Side-chain replacements in a minibinder for a NifB/NifX family protein

The target is a NifB/NifX family molybdenum-iron cluster-binding protein.

Target sequence: MALRVMKIALPETGGIVSGPGEAEMVRIYETEPSISIIEQYENPALTAPSARGIWMLRSALDRGASTIIVSGIGSHAFEFLEGKGDLYIAAGMGIEEAVENFKSGKLPKLDHPNHQSDHSHNNEQ

Starting binder sequence: QRRRRRSAGYRRFLALFEKFAEKYLEAVRRGEAAASAAFFLTEEEQREFDEAFRRWEEDFDQDEEDQ

Modelled complex:
């Protein structure tokens, strides 16, 4: 009998979910048999060339985390992750809240880059 | 929804990204590249990478629909 260990990654600053290109740290959580932290490391995006969010995503994928929870994401980083992992949005949430909401299925998942309303949250919906 | 994003611009960007990513991320893991990517890319390589990303940005938003 084989169990699938699902790892999730969250870019964060000061315990608050942040953007992949701007967060200070990345946390990796294991979801089986329950959610527990595996790793926390400095976000390589901060010292990378352009396309900073993509460098964070690659660092998470290299660690086996194919589910990524972010405060927001640009279309290019979304396209990079397409076919490699899944994206969830937890804007402004603390890490504990984001993990709980992910577990209970309450976080919005980004399935397509064409959800324009997400890009217009501040001004127009 | 649109796999058209796998354009020539994206493929060029990805080729450069993969060329540099393994070395750069490994160096970051070892604590060697904390200052900047400039330690691993020549000025020309940095320009090539930044330009490839910029062209991909342009292709992504306003590519061949007009061309």
């Amino acid at each position: 009998m084989a169990l699938r260990v699902m790892k999730i990654a969250l870019p964060e600053t000061g315990g608050i979910v942040s953007g992949p290109g701007e967060a200070e740290m990345v946390r990796i959580y294991e979801t089986e048999p329950s959610i527990s932290i595996i790793e926390q490391y400095e976000n390589p995006a901060l010292t990378a060339p352009s396309a900073r969010g993509i460098w964070m995503l690659r660092s998470a994928l290299d660690r086996g985390a194919s589910t990524i929870i972010v405060s927001g994401i640009g279309s290019h980083a979304f396209e990079f992750l397409e076919g490699k992992g899944d994206l969830y949005i937890a804007a402004g949430m603390g890490i504990e809240e984001a993990v709980e909401n992910f577990k209970s299925g309450k976080l919005p998942k980004l399935d397509h880059p064409n959800h324009q309303s997400d890009h217009s949250h501040n001004n127009e919906q | 929804q649109r796999r058209r994003r796998r354009s020539a611009g994206y493929r060029r960007f990805l080729a450069l990204f993969e060329k540099f990513a393994e070395k750069y991320l490994e160096a970051v893991r070892r604590g060697e590249a904390a200052a900047s990517a400039a330690f691993f890319l020549t000025e020309e390589e940095q320009r090539e990478f930044d330009e490839a990303f910029r062209r991909w940005e342009e292709d992504f938003d306003q590519d061949e629909e007009d061309q």

All structures and effects described here are computed by modelling the interface, not measured.

What does Gln46Ile do in the binder's second helix? Result: predicted affinity rises. Glutamine has no steady partner, whereas isoleucine grazes the target's Pro49, plausibly giving its ring a little nonpolar cover. This design becomes the reference, on which replacements are made and against which they are judged.

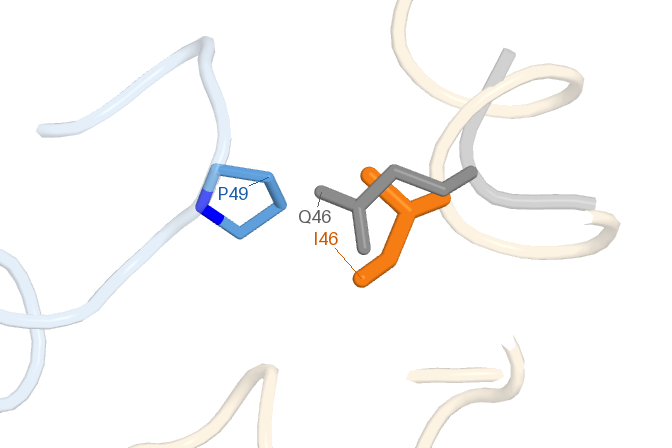
Gln46Ile beside Pro49, with the old side chain gray, the new one orange and target residues blue. In every panel, a dashed line is a polar contact in that particular model; the text follows the consensus of the predictions, so the two can differ.

What about Tyr10Phe, in the first helix? Result: predicted affinity falls. Tyrosine rests on the target's Phe80 and hydrogen-bonds to its Lys84. Phenylalanine lies against the target's Glu79 instead, suggesting that the hydroxyl helps position the ring. The reference keeps tyrosine.

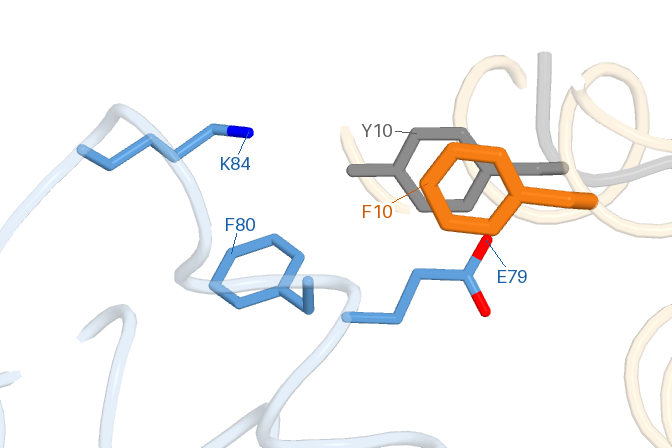
Tyr10Phe with target Glu79, Phe80 and Lys84.

How do Leu25Phe and Phe49His fare, one in each helix? Result: the pair raises predicted affinity. Leu25 only brushes the target's Arg58 and Asp62, while phenylalanine spreads across these and Pro44, Trp55 and Ser59. His49 gives up the target's Ala51 but stays against Pro49, Ser50 and Trp55, adding hydrogen bonds to the latter two. The binder's Arg29 also gains a salt bridge to target Asp62. This trial cannot divide the credit, and both replacements enter the reference.

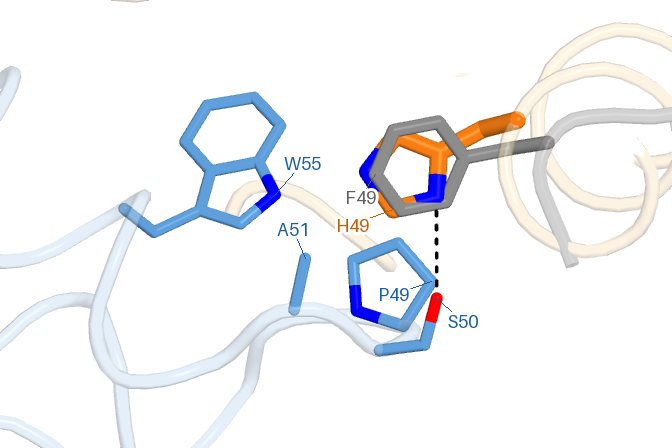
Phe49His with target Pro49, Ser50, Ala51 and Trp55.

What follows from Phe53Val with Glu57Tyr, in the second helix? Result: predicted affinity holds about level. The smaller Val53 keeps the target's Ala51 but loses His76, which Tyr57 touches just as glutamate does. These positions seem tolerant, though the effects could cancel. Neither replacement is kept.

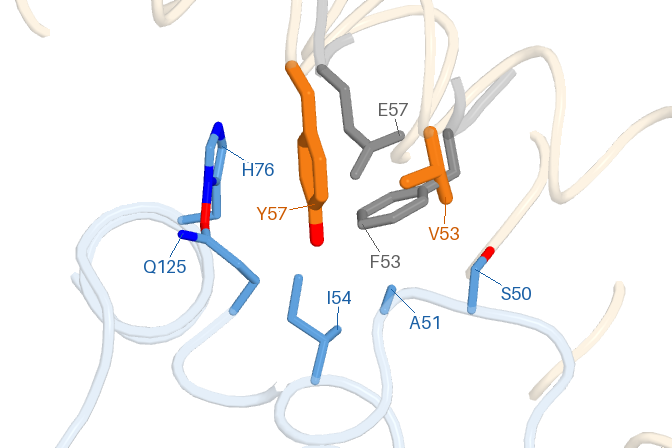
Phe53Val and Glu57Tyr near target Ser50, Ala51, Ile54 and His76.

What happens with Arg4His, His49Ala and Phe60Trp together? Result: predicted affinity falls steeply. In the reference, Arg4 in the opening loop skims the target's Glu82, His49 bonds to Ser50 and Trp55, and Phe60 lies against Ser75, His76 and Glu79. The variant cannot be placed reliably, so its contacts are unknown. Alanine cannot make histidine's side-chain bonds, a possible but unisolated cause. The reference stands.

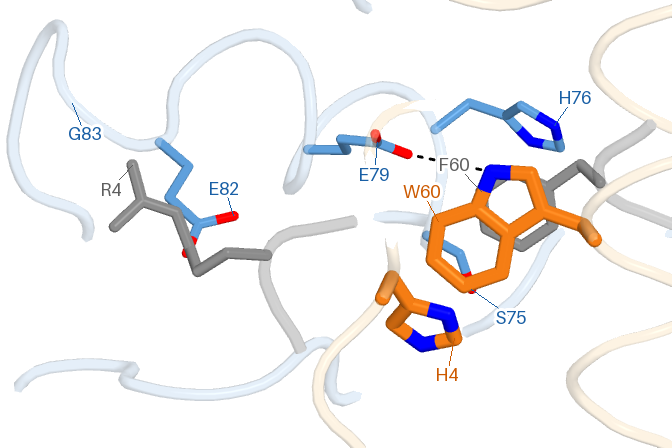
Phe60Trp and Arg4His with target Ser75, His76, Glu79 and Glu82.

And Arg6Glu and Ala38Val in the loops, with Phe20Val in the first helix? Result: there is little change in predicted affinity. Glu6 loses arginine's hydrogen bonds to the target backbone at Glu79 and Glu82. Val20 sits more firmly against target Trp55, and Val38 trades a backbone bond with target Thr47 for contact with Ala48 and Pro49. Gains may offset losses, and the set is dropped.

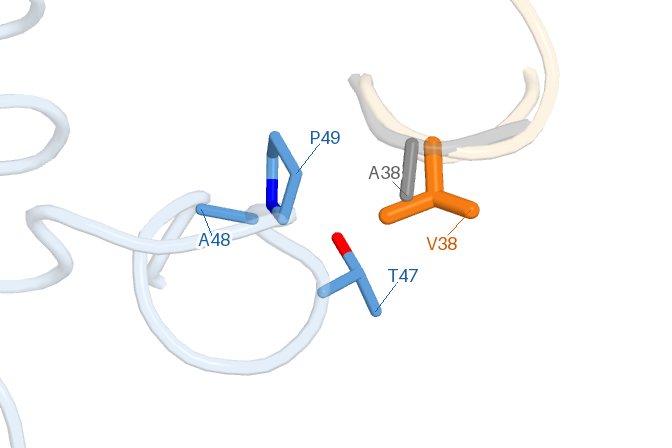
Ala38Val with target Thr47, Ala48 and Pro49.

What comes of Arg29Met with Glu57Thr? Result: down goes predicted affinity. Uncharged methionine forfeits the first helix's salt bridge to target Asp62 and finds no lasting partner. Thr57 stays against target His76 and adds a hydrogen bond, so the missing bridge is the likelier cause. Neither is adopted.

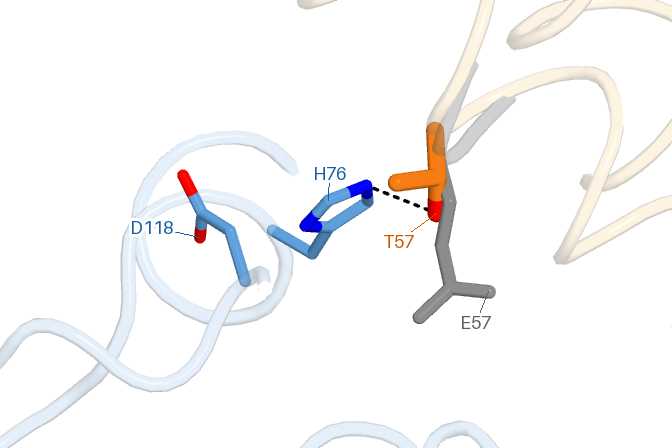
Glu57Thr with target His76 and Asp118.

How does the binder respond to Leu14Ile, Glu18Asp and Phe53Arg? Result: with a large fall in predicted affinity. In the first helix, Ile14 preserves contact with target Phe80, and Asp18 preserves the salt bridge to target Arg58. Arg53 leaves the target's His76 for Ser50, remaining against Ala51, and the binder shifts. Charge may suit that spot poorly, but the other replacements could contribute. All are discarded.

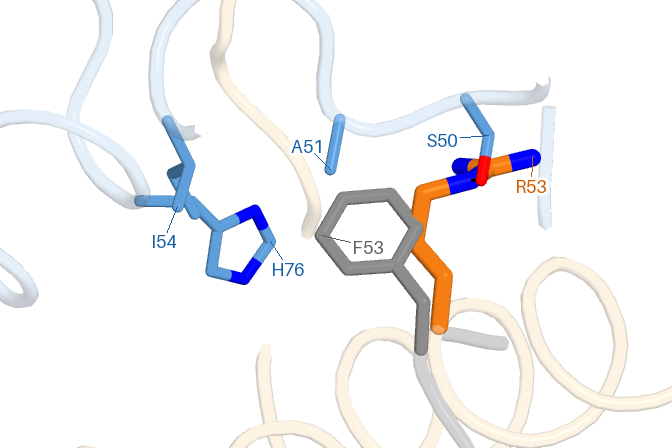
Phe53Arg with target Ser50, Ala51, Ile54 and His76.

What of Ala37Tyr, in the loop between the helices, with Asp50Tyr in the second helix? Result: predicted affinity falls. Residue 37 moves from the target's Trp55 to Thr47. Aspartate touches target Pro49 and hydrogen-bonds to Ser50, whereas Tyr50 merely grazes Ser50, and the binder's Tyr10 loses its bond to target Lys84. Either ring may be too bulky, and the reference is unchanged.

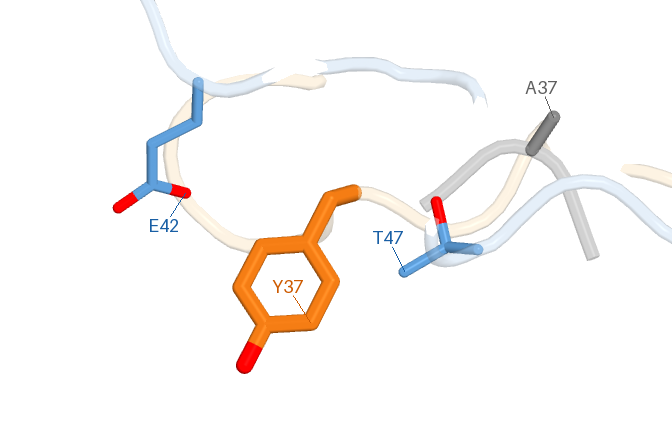
Ala37Tyr with target Glu42 and Thr47, the old binder laid onto the new pose.

What does Asp50Asn do alone? Result: predicted affinity is essentially unchanged. Similar in shape but neutral, asparagine keeps the contact with target Pro49 and the hydrogen bond to Ser50, so the charge appears dispensable. The reference retains aspartate.

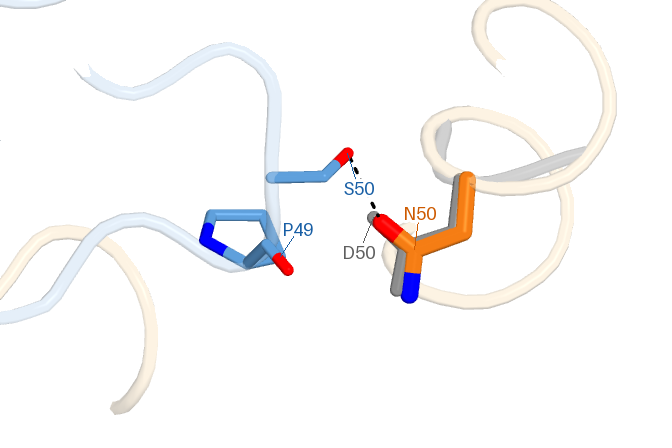
Asp50Asn with target Pro49 and Ser50.

What if Asp50Asn comes with Gln1Ser and Ala34Gly? Result: predicted affinity rises. Loop residues 1 and 34 have no steady target partner before or after, and Asn50 repeats aspartate's contacts. Elsewhere, the binder's Leu41 reaches target Trp55, and His49 exchanges packing against target Ser50 for a bond to its backbone. Glycine might let the loop settle differently, but the contacts establish no cause. All three join the reference.

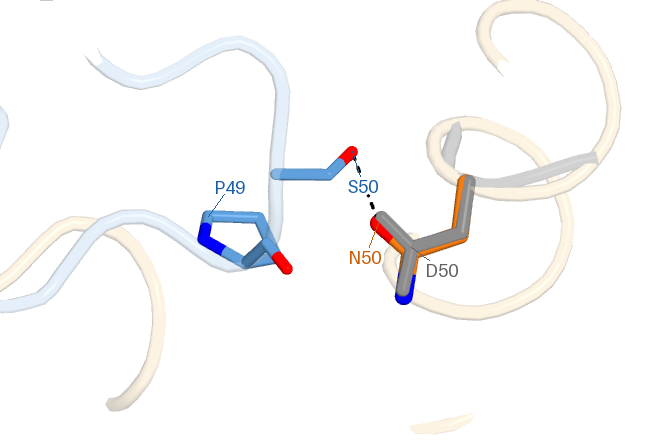
Asp50Asn beside target Pro49 and Ser50.

What is the effect of Phe25Leu? Result: predicted affinity falls. Phenylalanine covers the target's Trp55, Arg58, Ser59 and Asp62, but leucine reaches only Asp62. The binder shifts, losing its Arg29 salt bridge, its Leu41 contact and Ala35's backbone bond to target Thr47. The broad ring seems to steady this region, and it stays.

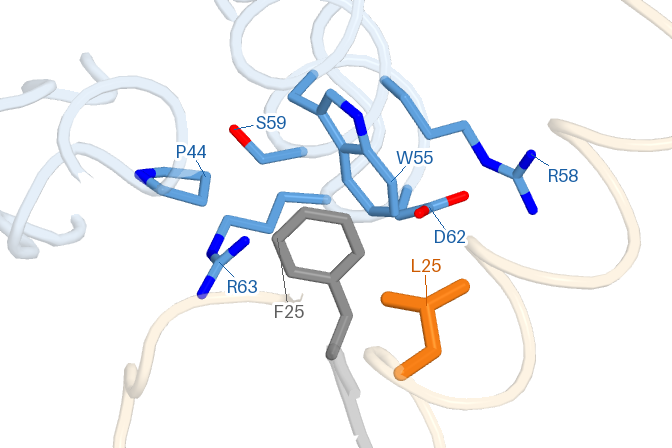
Phe25Leu with target Trp55, Arg58, Ser59 and Asp62.

How about Tyr10Phe with Trp56Ser? Result: the combination lowers predicted affinity. In the second helix, tryptophan spans the target's Ile54, His76 and Glu79, while serine hardly reaches His76. Phe10 now touches all of these as well as Phe80, but lacks the bond to target Lys84 and apparently cannot compensate. Neither is retained.

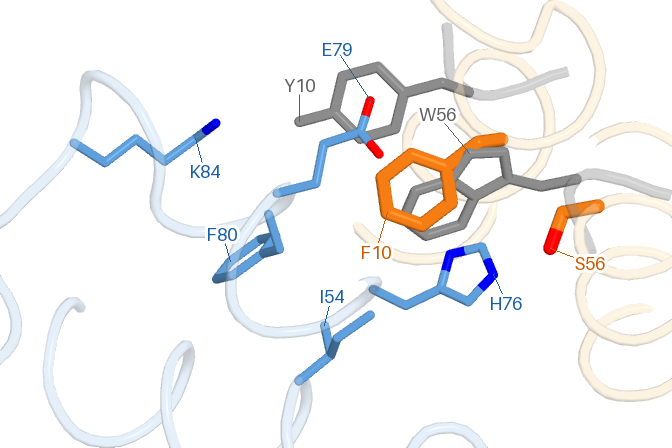
Tyr10Phe and Trp56Ser with target Ile54, His76, Glu79, Phe80 and Lys84.

What does Ala37Trp bring? Result: a fall in predicted affinity. Alanine touches only the target's Trp55, and tryptophan adds Thr47, Ala48 and Pro49, while the binder's Leu41 loses Trp55. The wider contact does not explain the fall, though a large ring may strain the loop. Alanine remains.

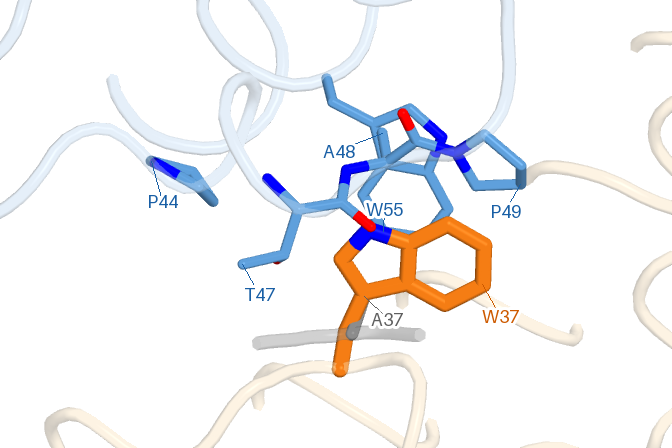
Ala37Trp with target Thr47, Ala48, Pro49 and Trp55.

And Ser36Ala with Ala37Ile, in the same loop? Result: predicted affinity scarcely moves. Residue 36 stays against the target's Thr47. Ile37 keeps target Trp55 and adds Pro44, Ala48 and a backbone bond to Thr47. Leu41 again loses Trp55, so that loss need not be costly. The loop may accept isoleucine more easily than a ring, but the reference stands.

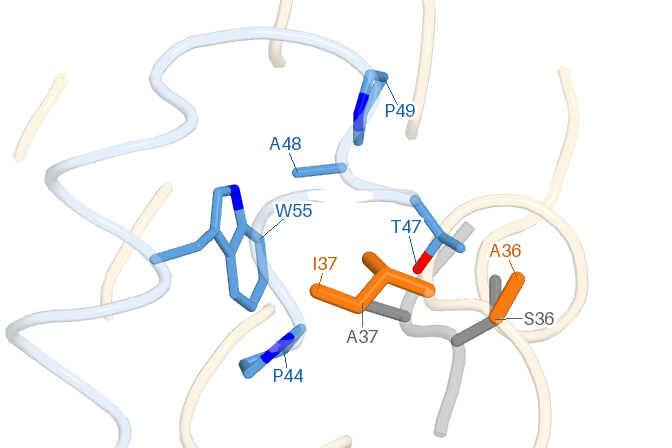
Ala37Ile and Ser36Ala with target Pro44, Thr47, Ala48 and Trp55.

What does Trp56Ser do by itself? Result: predicted affinity falls. Serine loses the target's Ile54 and Glu79 and only skims His76, and the binder's Phe13 also loses Ile54. Tryptophan's broad surface probably covers this patch and supports its neighbours, and it stays in the reference.

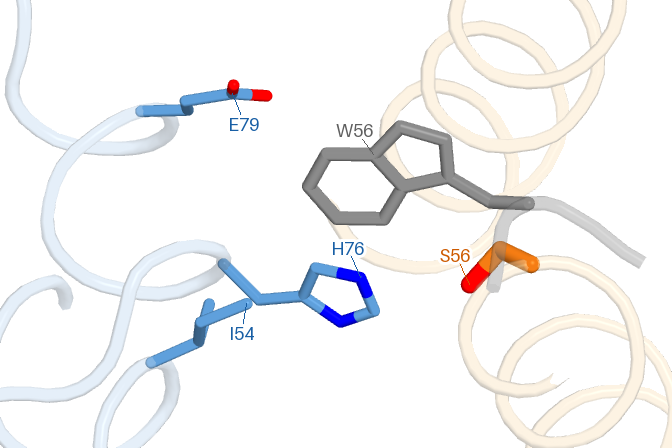
Trp56Ser with target Ile54, His76 and Glu79.

How do Phe53Thr and Glu57Ala compare with the reference? Result: predicted affinity is much the same. Thr53 leaves the target's His76, keeps Ala51 and hydrogen-bonds to Ser50, while Ala57 retains only a glancing contact with His76. Neither original side chain appears essential, but the pair is not adopted.

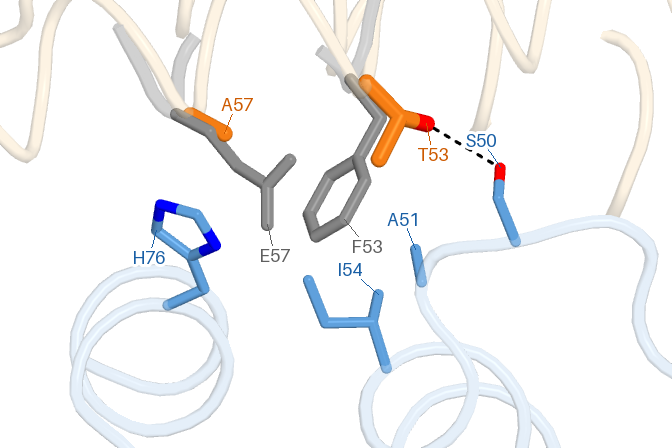
Phe53Thr and Glu57Ala with target Ser50, Ala51, Ile54 and His76.

What happens with Phe25Met? Result: predicted affinity falls sharply. Like leucine, methionine keeps the target's Asp62 but loses Trp55, Arg58 and Ser59, and the binder's Arg29 salt bridge and Leu41 contact disappear. Greasiness alone seems unable to substitute for a flat, rigid ring. Phenylalanine stays.

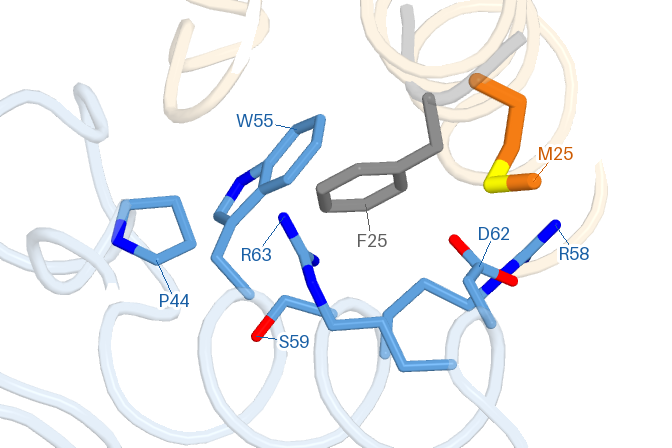
Phe25Met with target Trp55, Arg58, Ser59 and Asp62.

The best design overall carries Gln1Ser, Leu25Phe, Ala34Gly, Gln46Ile, Phe49His and Asp50Asn. Its interface is modelled with confidence, and its predicted affinity is far above that of the start.

Final binder sequence: SRRRRRSAGYRRFLALFEKFAEKYFEAVRRGEAGASAAFFLTEEEIREHNEAFRRWEEDFDQDEEDQ

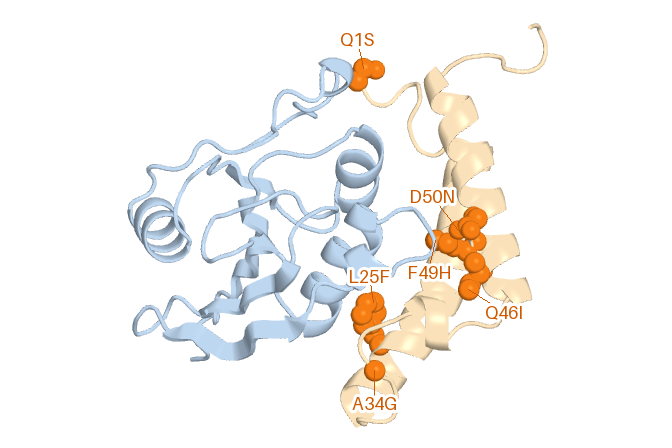
The final complex, with the target pale blue, the binder pale orange and side chains that differ from the start as orange spheres.

What, then, does this target want? The predictions favor aromatic cover for its helices: binder Phe25 over target Trp55, Arg58, Ser59 and Asp62, Trp56 over Ile54, His76 and Glu79, and Tyr10 on Phe80, with its hydroxyl reaching Lys84. Binder Phe13 and Phe17 also cover target Ile54, though neither is varied here. Salt bridges run from binder Glu18 to target Arg58 and from Arg29 to Asp62, the latter apparently worth preserving.

Around the target's Pro49 and Ser50, the predictions favor nonpolar isoleucine at binder position 46 and accept either aspartate or asparagine at 50. Hydrogen-bonding histidine at 49 belongs to the favored design, though it is never tested alone. Positions 53 and 57 seem to tolerate several uncharged side chains.

The predictions discourage leucine or methionine at binder position 25, serine at 56, phenylalanine at 10 and tryptophan at 37. Tyrosine at 37 or 50, arginine at 53 and alanine at 49 are suspect only as parts of combinations. Extra contacts alone do not ensure higher predicted affinity.